Changing a minibinder against an archaeal CoA-binding domain

The target was a CoA-binding domain-containing protein from Archaea.

Target sequence: MILDKPAMIKDLLEKSKTIAVVGMSPNPERDSNKVGKYLIDIGYNVIPVNPTVTEIYGKKTYPSILDIPRDVKIDIVDIFRNPEASKEVVLQAPSLHPKAVWLQLGAESPDVIKTALSENLNVVYGICIMETHKKVSSDTFFSI

Starting binder sequence: SQADRKLAALNRAIEAGDLEDAVLYANMLLWYLDDDSPEYQRLYELVQKYFENGGASEEEAEELWRLIRRMRERFEEFRRRQQ

Predicted complex (target, then binder):
Amino acid sequence: MILDKPAMIKDLLEKSKTIAVVGMSPNPERDSNKVGKYLIDIGYNVIPVNPTVTEIYGKKTYPSILDIPRDVKIDIVDIFRNPEASKEVVLQAPSLHPKAVWLQLGAESPDVIKTALSENLNVVYGICIMETHKKVSSDTFFSI
Amino acid sequence: SQADRKLAALNRAIEAGDLEDAVLYANMLLWYLDDDSPEYQRLYELVQKYFENGGASEEEAEELWRLIRRMRERFEEFRRRQQ
Repeated sequence: MILDKPAMIKDLLEKSKTIAVVGMSPNPERDSNKVGKYLIDIGYNVIPVNPTVTEIYGKKTYPSILDIPRDVKIDIVDIFRNPEASKEVVLQAPSLHPKAVWLQLGAESPDVIKTALSENLNVVYGICIMETHKKVSSDTFFSI
Repeated sequence: SQADRKLAALNRAIEAGDLEDAVLYANMLLWYLDDDSPEYQRLYELVQKYFENGGASEEEAEELWRLIRRMRERFEEFRRRQQ
């Protein structure tokens, strides 16, 4: 299902421990780096996924979500890829049995969302996981 | 801001008669409103059905357009009062 209500997303974030950050960049100027760093700093077990590097912030980095050791439970697949590449990740994600896939800015399209739902995945889109975590840990999110 | 970019995208979708993009961006904007009105709960339900079914019936599309346009107008009014 689409997780689009604050209570659903707060519950997801509170129950999750391990987040695969697909398309995490080693470049601190990129949003995927800033978000990945934030998640590390607040205590998530972050697994970077990037085929071009082997390590980011001391975390072993894997070329794809399928290369992550099978004994690692992935709760969230957080995706920083274009829609075409994100669709490929979404098709791989069911084998990890995640609680949700999270489509970051630039990954979200109707086709990717429909694909995730057809694979029986929970999907979050339209909001940044970092900004959302900041808001659900305070009351300011609900008082726009 | 992200909210303003999404509003601009919604406005473009409405002008183009592109229901799929309108549904996509309207749901993103609902997040910022955090409004529990029955009208917005209905919009959440129709958005969910739209993506699950891969489209909308003629009646669902008519209801979606009505709810989306009303939500957009209220969002624009809300943003003007904050500026």

All structures and effects on binding here were computed rather than measured, and they may be mistaken.

1. The first mutant combined F51L, in binder helix 3, with F78L, in helix 4. Predicted binding was much weaker than for the starting design, which remained the incumbent, or best design so far. F51 had packed against target I2, P110, I113 and K114, and F78 against target I144. The mutant could not be placed confidently on the target. Leucine is hydrophobic but lacks the broad face of a ring, so it may have covered these surfaces poorly, though neither change could be blamed individually.

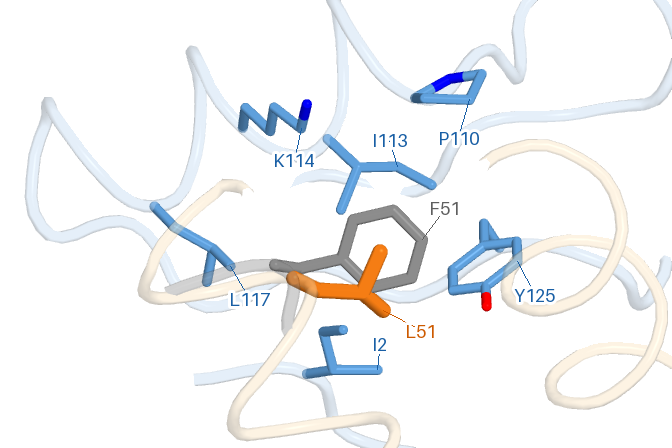
F51L, with the mutant laid onto the earlier pose near target I2, P110, I113 and K114; the old side chain is gray, the new one orange and target residues blue. Each close-up shows one of several predicted models, with close polar atoms joined by dashes; the description keeps to bonds found in a majority of the models.

2. E20Q, in helix 2, made predicted binding weaker and was dropped. E20 had rested on target P110 and formed a salt bridge with target K114. Glutamine, similar in size but neutral, kept only the proline contact. Binder F51 also lost touch with K114, while binder Q2 gained a contact with target L105. The missing negative charge was the likely cost.

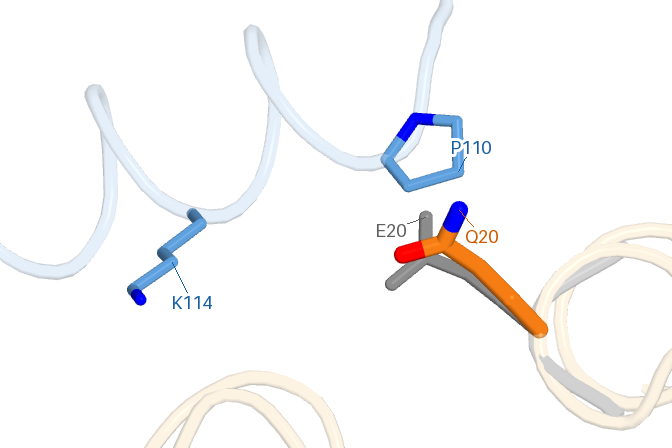
E20Q beside target P110 and K114.

3. With E52D, in helix 3, predicted binding became much weaker, and the incumbent stayed. E52 had only grazed target L117, yet the mutant yielded no reliable pose. So marginal a contact did not explain the result. Aspartate favors helices less than glutamate does, and one possibility is that it unsettled the turn carrying binder F51.

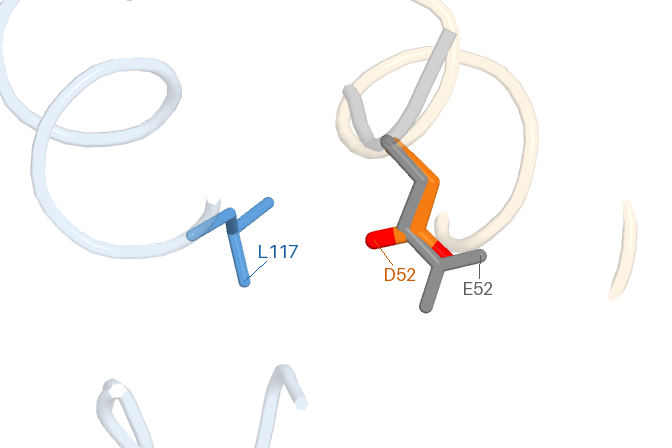
E52D near target L117.

4. The next mutant paired Y32Q, in helix 2, with Q82I, in helix 4. It was set aside with much weaker predicted binding. Y32 had packed on I144, the target's last residue, which Q82 had scarcely reached. No dependable complex emerged. Trading an aromatic ring for a polar amide could have removed useful packing, but Q82I might also have contributed.

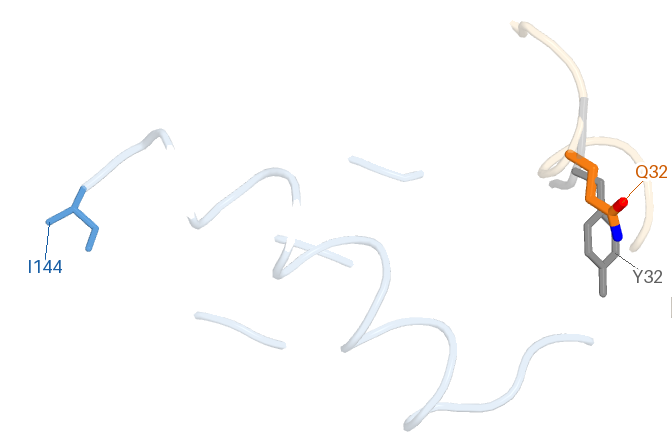
Y32Q beside target I144.

5. M28A, in helix 2, together with F51L gave much weaker predicted binding, and neither was kept. M28 had lain across target E108, Y125 and G126, a span that alanine's single methyl group could hardly cover. F51L again removed the ring from the patch around target P110 and I113. The mutant's position on the target was uncertain, and the share of the loss due to each change was unknown.

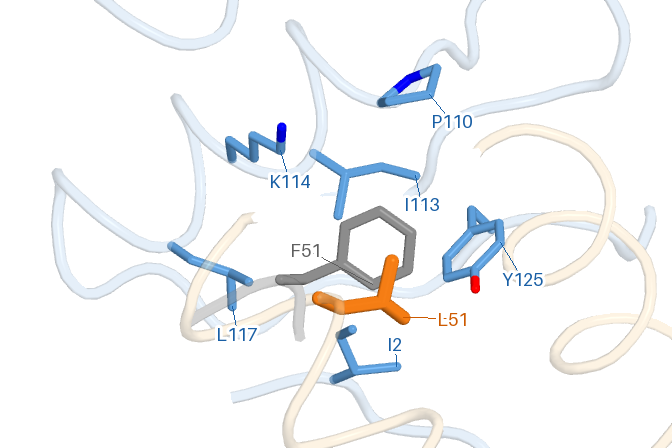
F51L among target I2, P110, I113, K114, L117 and Y125.

6. Predicted binding was weaker for G54K, in the loop after helix 3, so the incumbent stood. Glycine had made only a glancing contact with target K114. The new lysine packed against it, and binder N27 gained a contact with target D4. Extra contact was evidently not enough: two positive charges may have sat too close, or the loop may have needed glycine's backbone freedom.

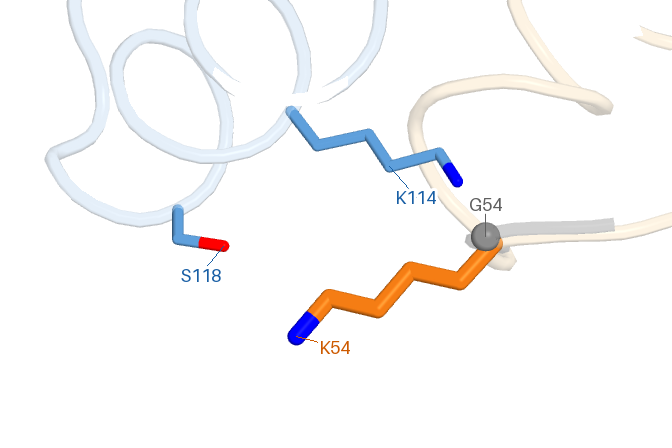
G54K near target K114 and S118.

7. E20D and D21T, neighbors in helix 2, made predicted binding stronger, and this mutant became the incumbent. D20 preserved both the packing on target P110 and the salt bridge to K114. T21, like the aspartate before it, only brushed P110. Elsewhere, binder L24 lost its backbone hydrogen bond to target Y125, and binder W31 lost contact with target T132. These contacts did not account for the gain, and neither change could claim it alone. They did show that a shorter acid could still reach K114.

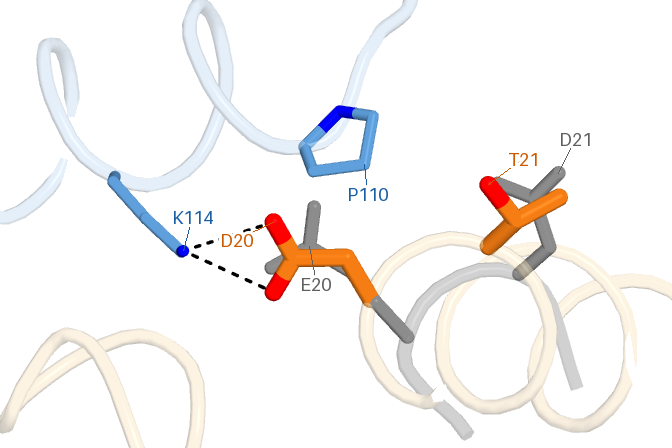
E20D and D21T near target P110 and K114.

8. Two changes in helix 3, Y44W and Q48E, led to much weaker predicted binding and were discarded. Y44 had packed on target D4 and K5. Q48 had packed on target I2 and formed hydrogen bonds with its backbone and with D4. The mutant had no trustworthy pose. Glutamate lacks glutamine's hydrogen bond donor and would bring a negative charge close to D4, while tryptophan may have been too bulky. Either or both could have been responsible.

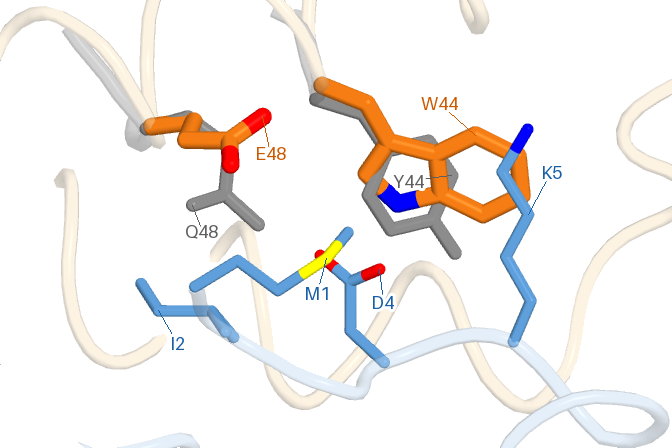
Y44W and Q48E beside target M1, I2, D4 and K5.

9. F51M, made on its own, left predicted binding much weaker than the incumbent's and was not adopted. Where phenylalanine had bridged target I2, P110, I113 and K114, methionine gave no well-defined binding arrangement. This isolated position 51 as sensitive. Together with the two F51L mutants, it suggested that the patch needed a rigid, flat ring and that hydrophobicity alone was insufficient.

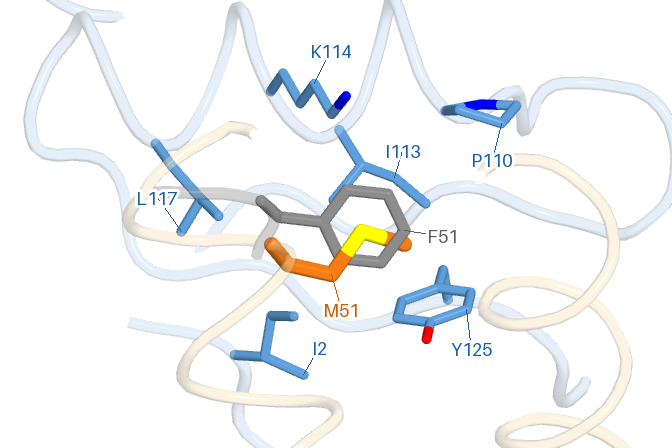
F51M among target I2, P110, I113, K114, L117 and Y125.

10. For Y32V with G54W, predicted binding was much weaker, and the incumbent was retained. Y32 had contacted target I144, and G54 had lain just within reach of target K114. The mutant could not be docked with confidence. Valine is shorter than tyrosine and less suited to a helix, while tryptophan could have crowded the loop. Both ideas agreed with the earlier mutants at these positions, but this pair could not separate them.

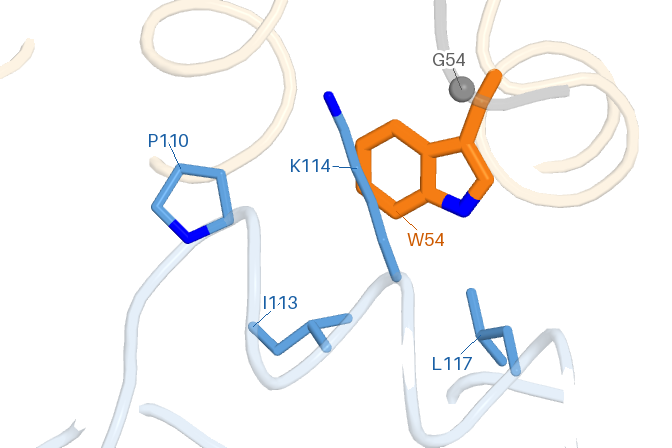
G54W near target P110, I113, K114 and L117.

11. E15D, in helix 1, left predicted binding about the same and was not carried forward. Neither glutamate nor aspartate made a lasting contact with the target. Shortening an acid while keeping its charge presumably mattered little this far from the interface.

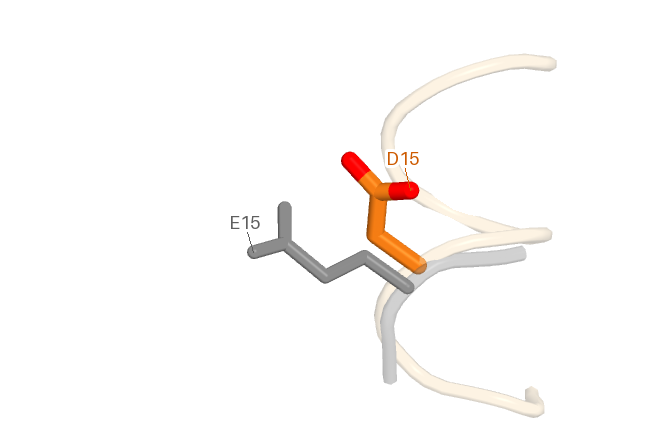
E15D, with no target residue close enough to be drawn.

12. Predicted binding grew stronger with D35H, in the loop after helix 2, and this mutant took over as the incumbent. Aspartate had made no consistent target contact, whereas histidine packed on target P6. Binder Q2 also gained a contact with target L105, and binder W31 with target G126. A flat imidazole ring suits a proline's nonpolar surface better than a carboxylate does, so the change probably extended the packing at this edge of the interface.

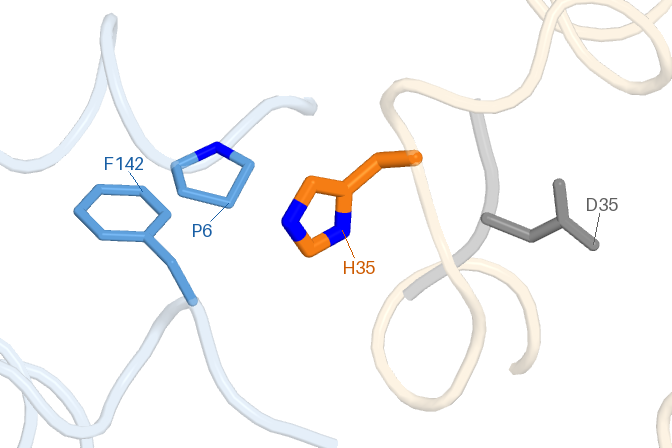
D35H near target P6 and F142.

13. L24M, in helix 2, produced stronger predicted binding and was carried forward as the new incumbent. Leucine had packed on target E108, S109, P110 and Y125. Methionine kept all of these and also reached I113, although binder Q48 lost its hydrogen bond to target D4. The longer, unbranched side chain probably fitted deeper into this hydrophobic patch. Methionine thus suited position 24 even though it had been a poor substitute for the ring at 51.

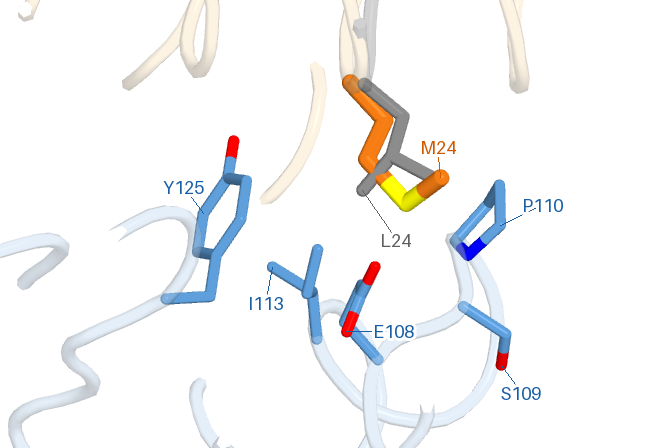
L24M among target E108, S109, P110, I113 and Y125.

14. Q2M, in helix 1, had no clear effect on predicted binding, so the incumbent kept its glutamine. Both side chains packed on target L105. Methionine might seem the better partner for a leucine, but this contact at the binder's tip was perhaps too exposed or mobile to matter.

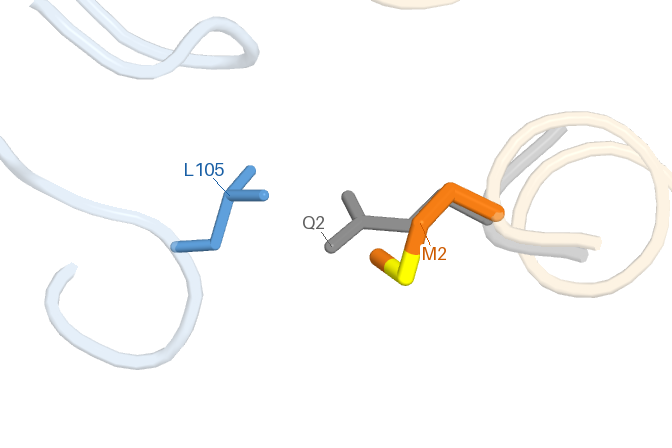
Q2M beside target L105.

15. After L33F, just beyond helix 2, predicted binding was essentially unchanged, and the incumbent stayed. Leucine had no persistent target contact, but phenylalanine packed on target I144. Binder F75 also reached I144, and binder Y32 formed a backbone-to-backbone hydrogen bond with it. Chain ends are often flexible, which may be why these added contacts brought no clear benefit.

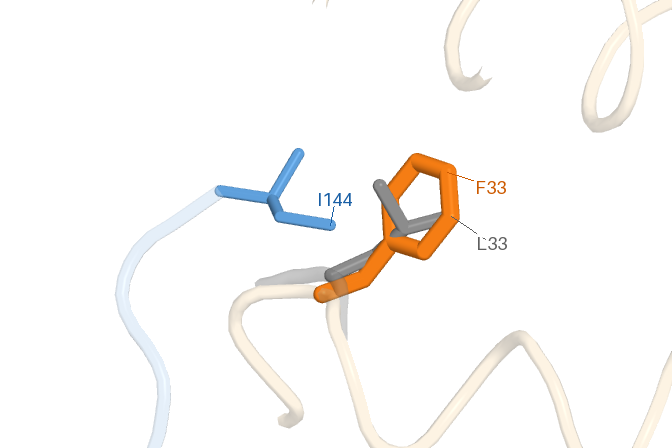
L33F beside target I144.

16. W31Y, in helix 2, came with F78L. Predicted binding was about level with the incumbent's, and neither change was adopted. W31 had packed on target D4, K5, P6, I9, G126 and I127 and formed a hydrogen bond with the backbone of Y125. Tyrosine kept D4, I9 and I127, added F141, and bonded instead to the backbone of target L3. L78 and binder R79 gained contacts with target I144, which F78 no longer touched steadily, and binder Q2 lost target L105. Gains and losses may have balanced, with tyrosine still supplying a ring and a hydrogen bond donor.

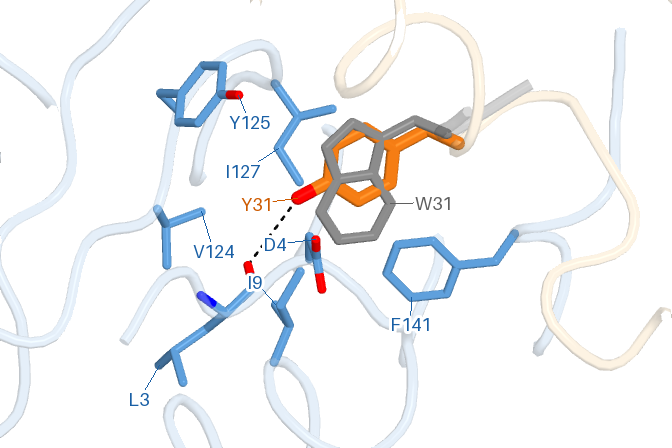
W31Y among target L3, D4, I9, V124, Y125, I127 and F141.

The best design overall was mutant 13, which carried E20D, D21T, L24M and D35H. Its predicted binding was much stronger than that of the starting design, and its interface was modelled with confidence.

Final binder sequence: SQADRKLAALNRAIEAGDLDTAVMYANMLLWYLDHDSPEYQRLYELVQKYFENGGASEEEAEELWRLIRRMRERFEEFRRRQQ

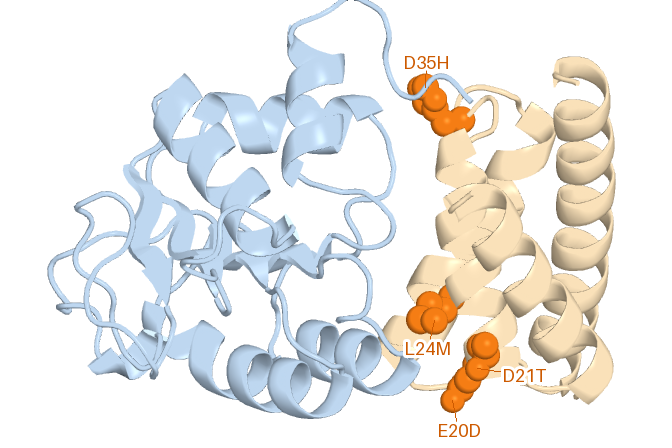
The whole final complex, with the target pale blue, the binder pale orange and the side chains that differ from the start as orange spheres.

The predictions favored a binder that covered the target's P110 and I113 patch with phenylalanine at 51 and methionine at 24, while offering target K114 an acid at 20. They also favored histidine at 35 against target P6. A large aromatic at 31 lay against target D4, I9 and I127, with tryptophan retained and tyrosine tolerated in a double mutant. The rest of the modelled interface rested on binder K6, N27 and M28 around target Y125 and G126, and on binder Q41, Y44 and Q48 along the target's N-terminal stretch. These residues were either never changed or changed only in pairs, so their individual needs remained uncertain.

The predictions argued against removing the ring at 51, neutralizing position 20, shortening E52 to aspartate or placing lysine at 54. Paired changes also suggested caution in replacing M28, Y32, Y44 or Q48. Extra hydrophobic contact with target L105 or I144 brought no clear predicted gain.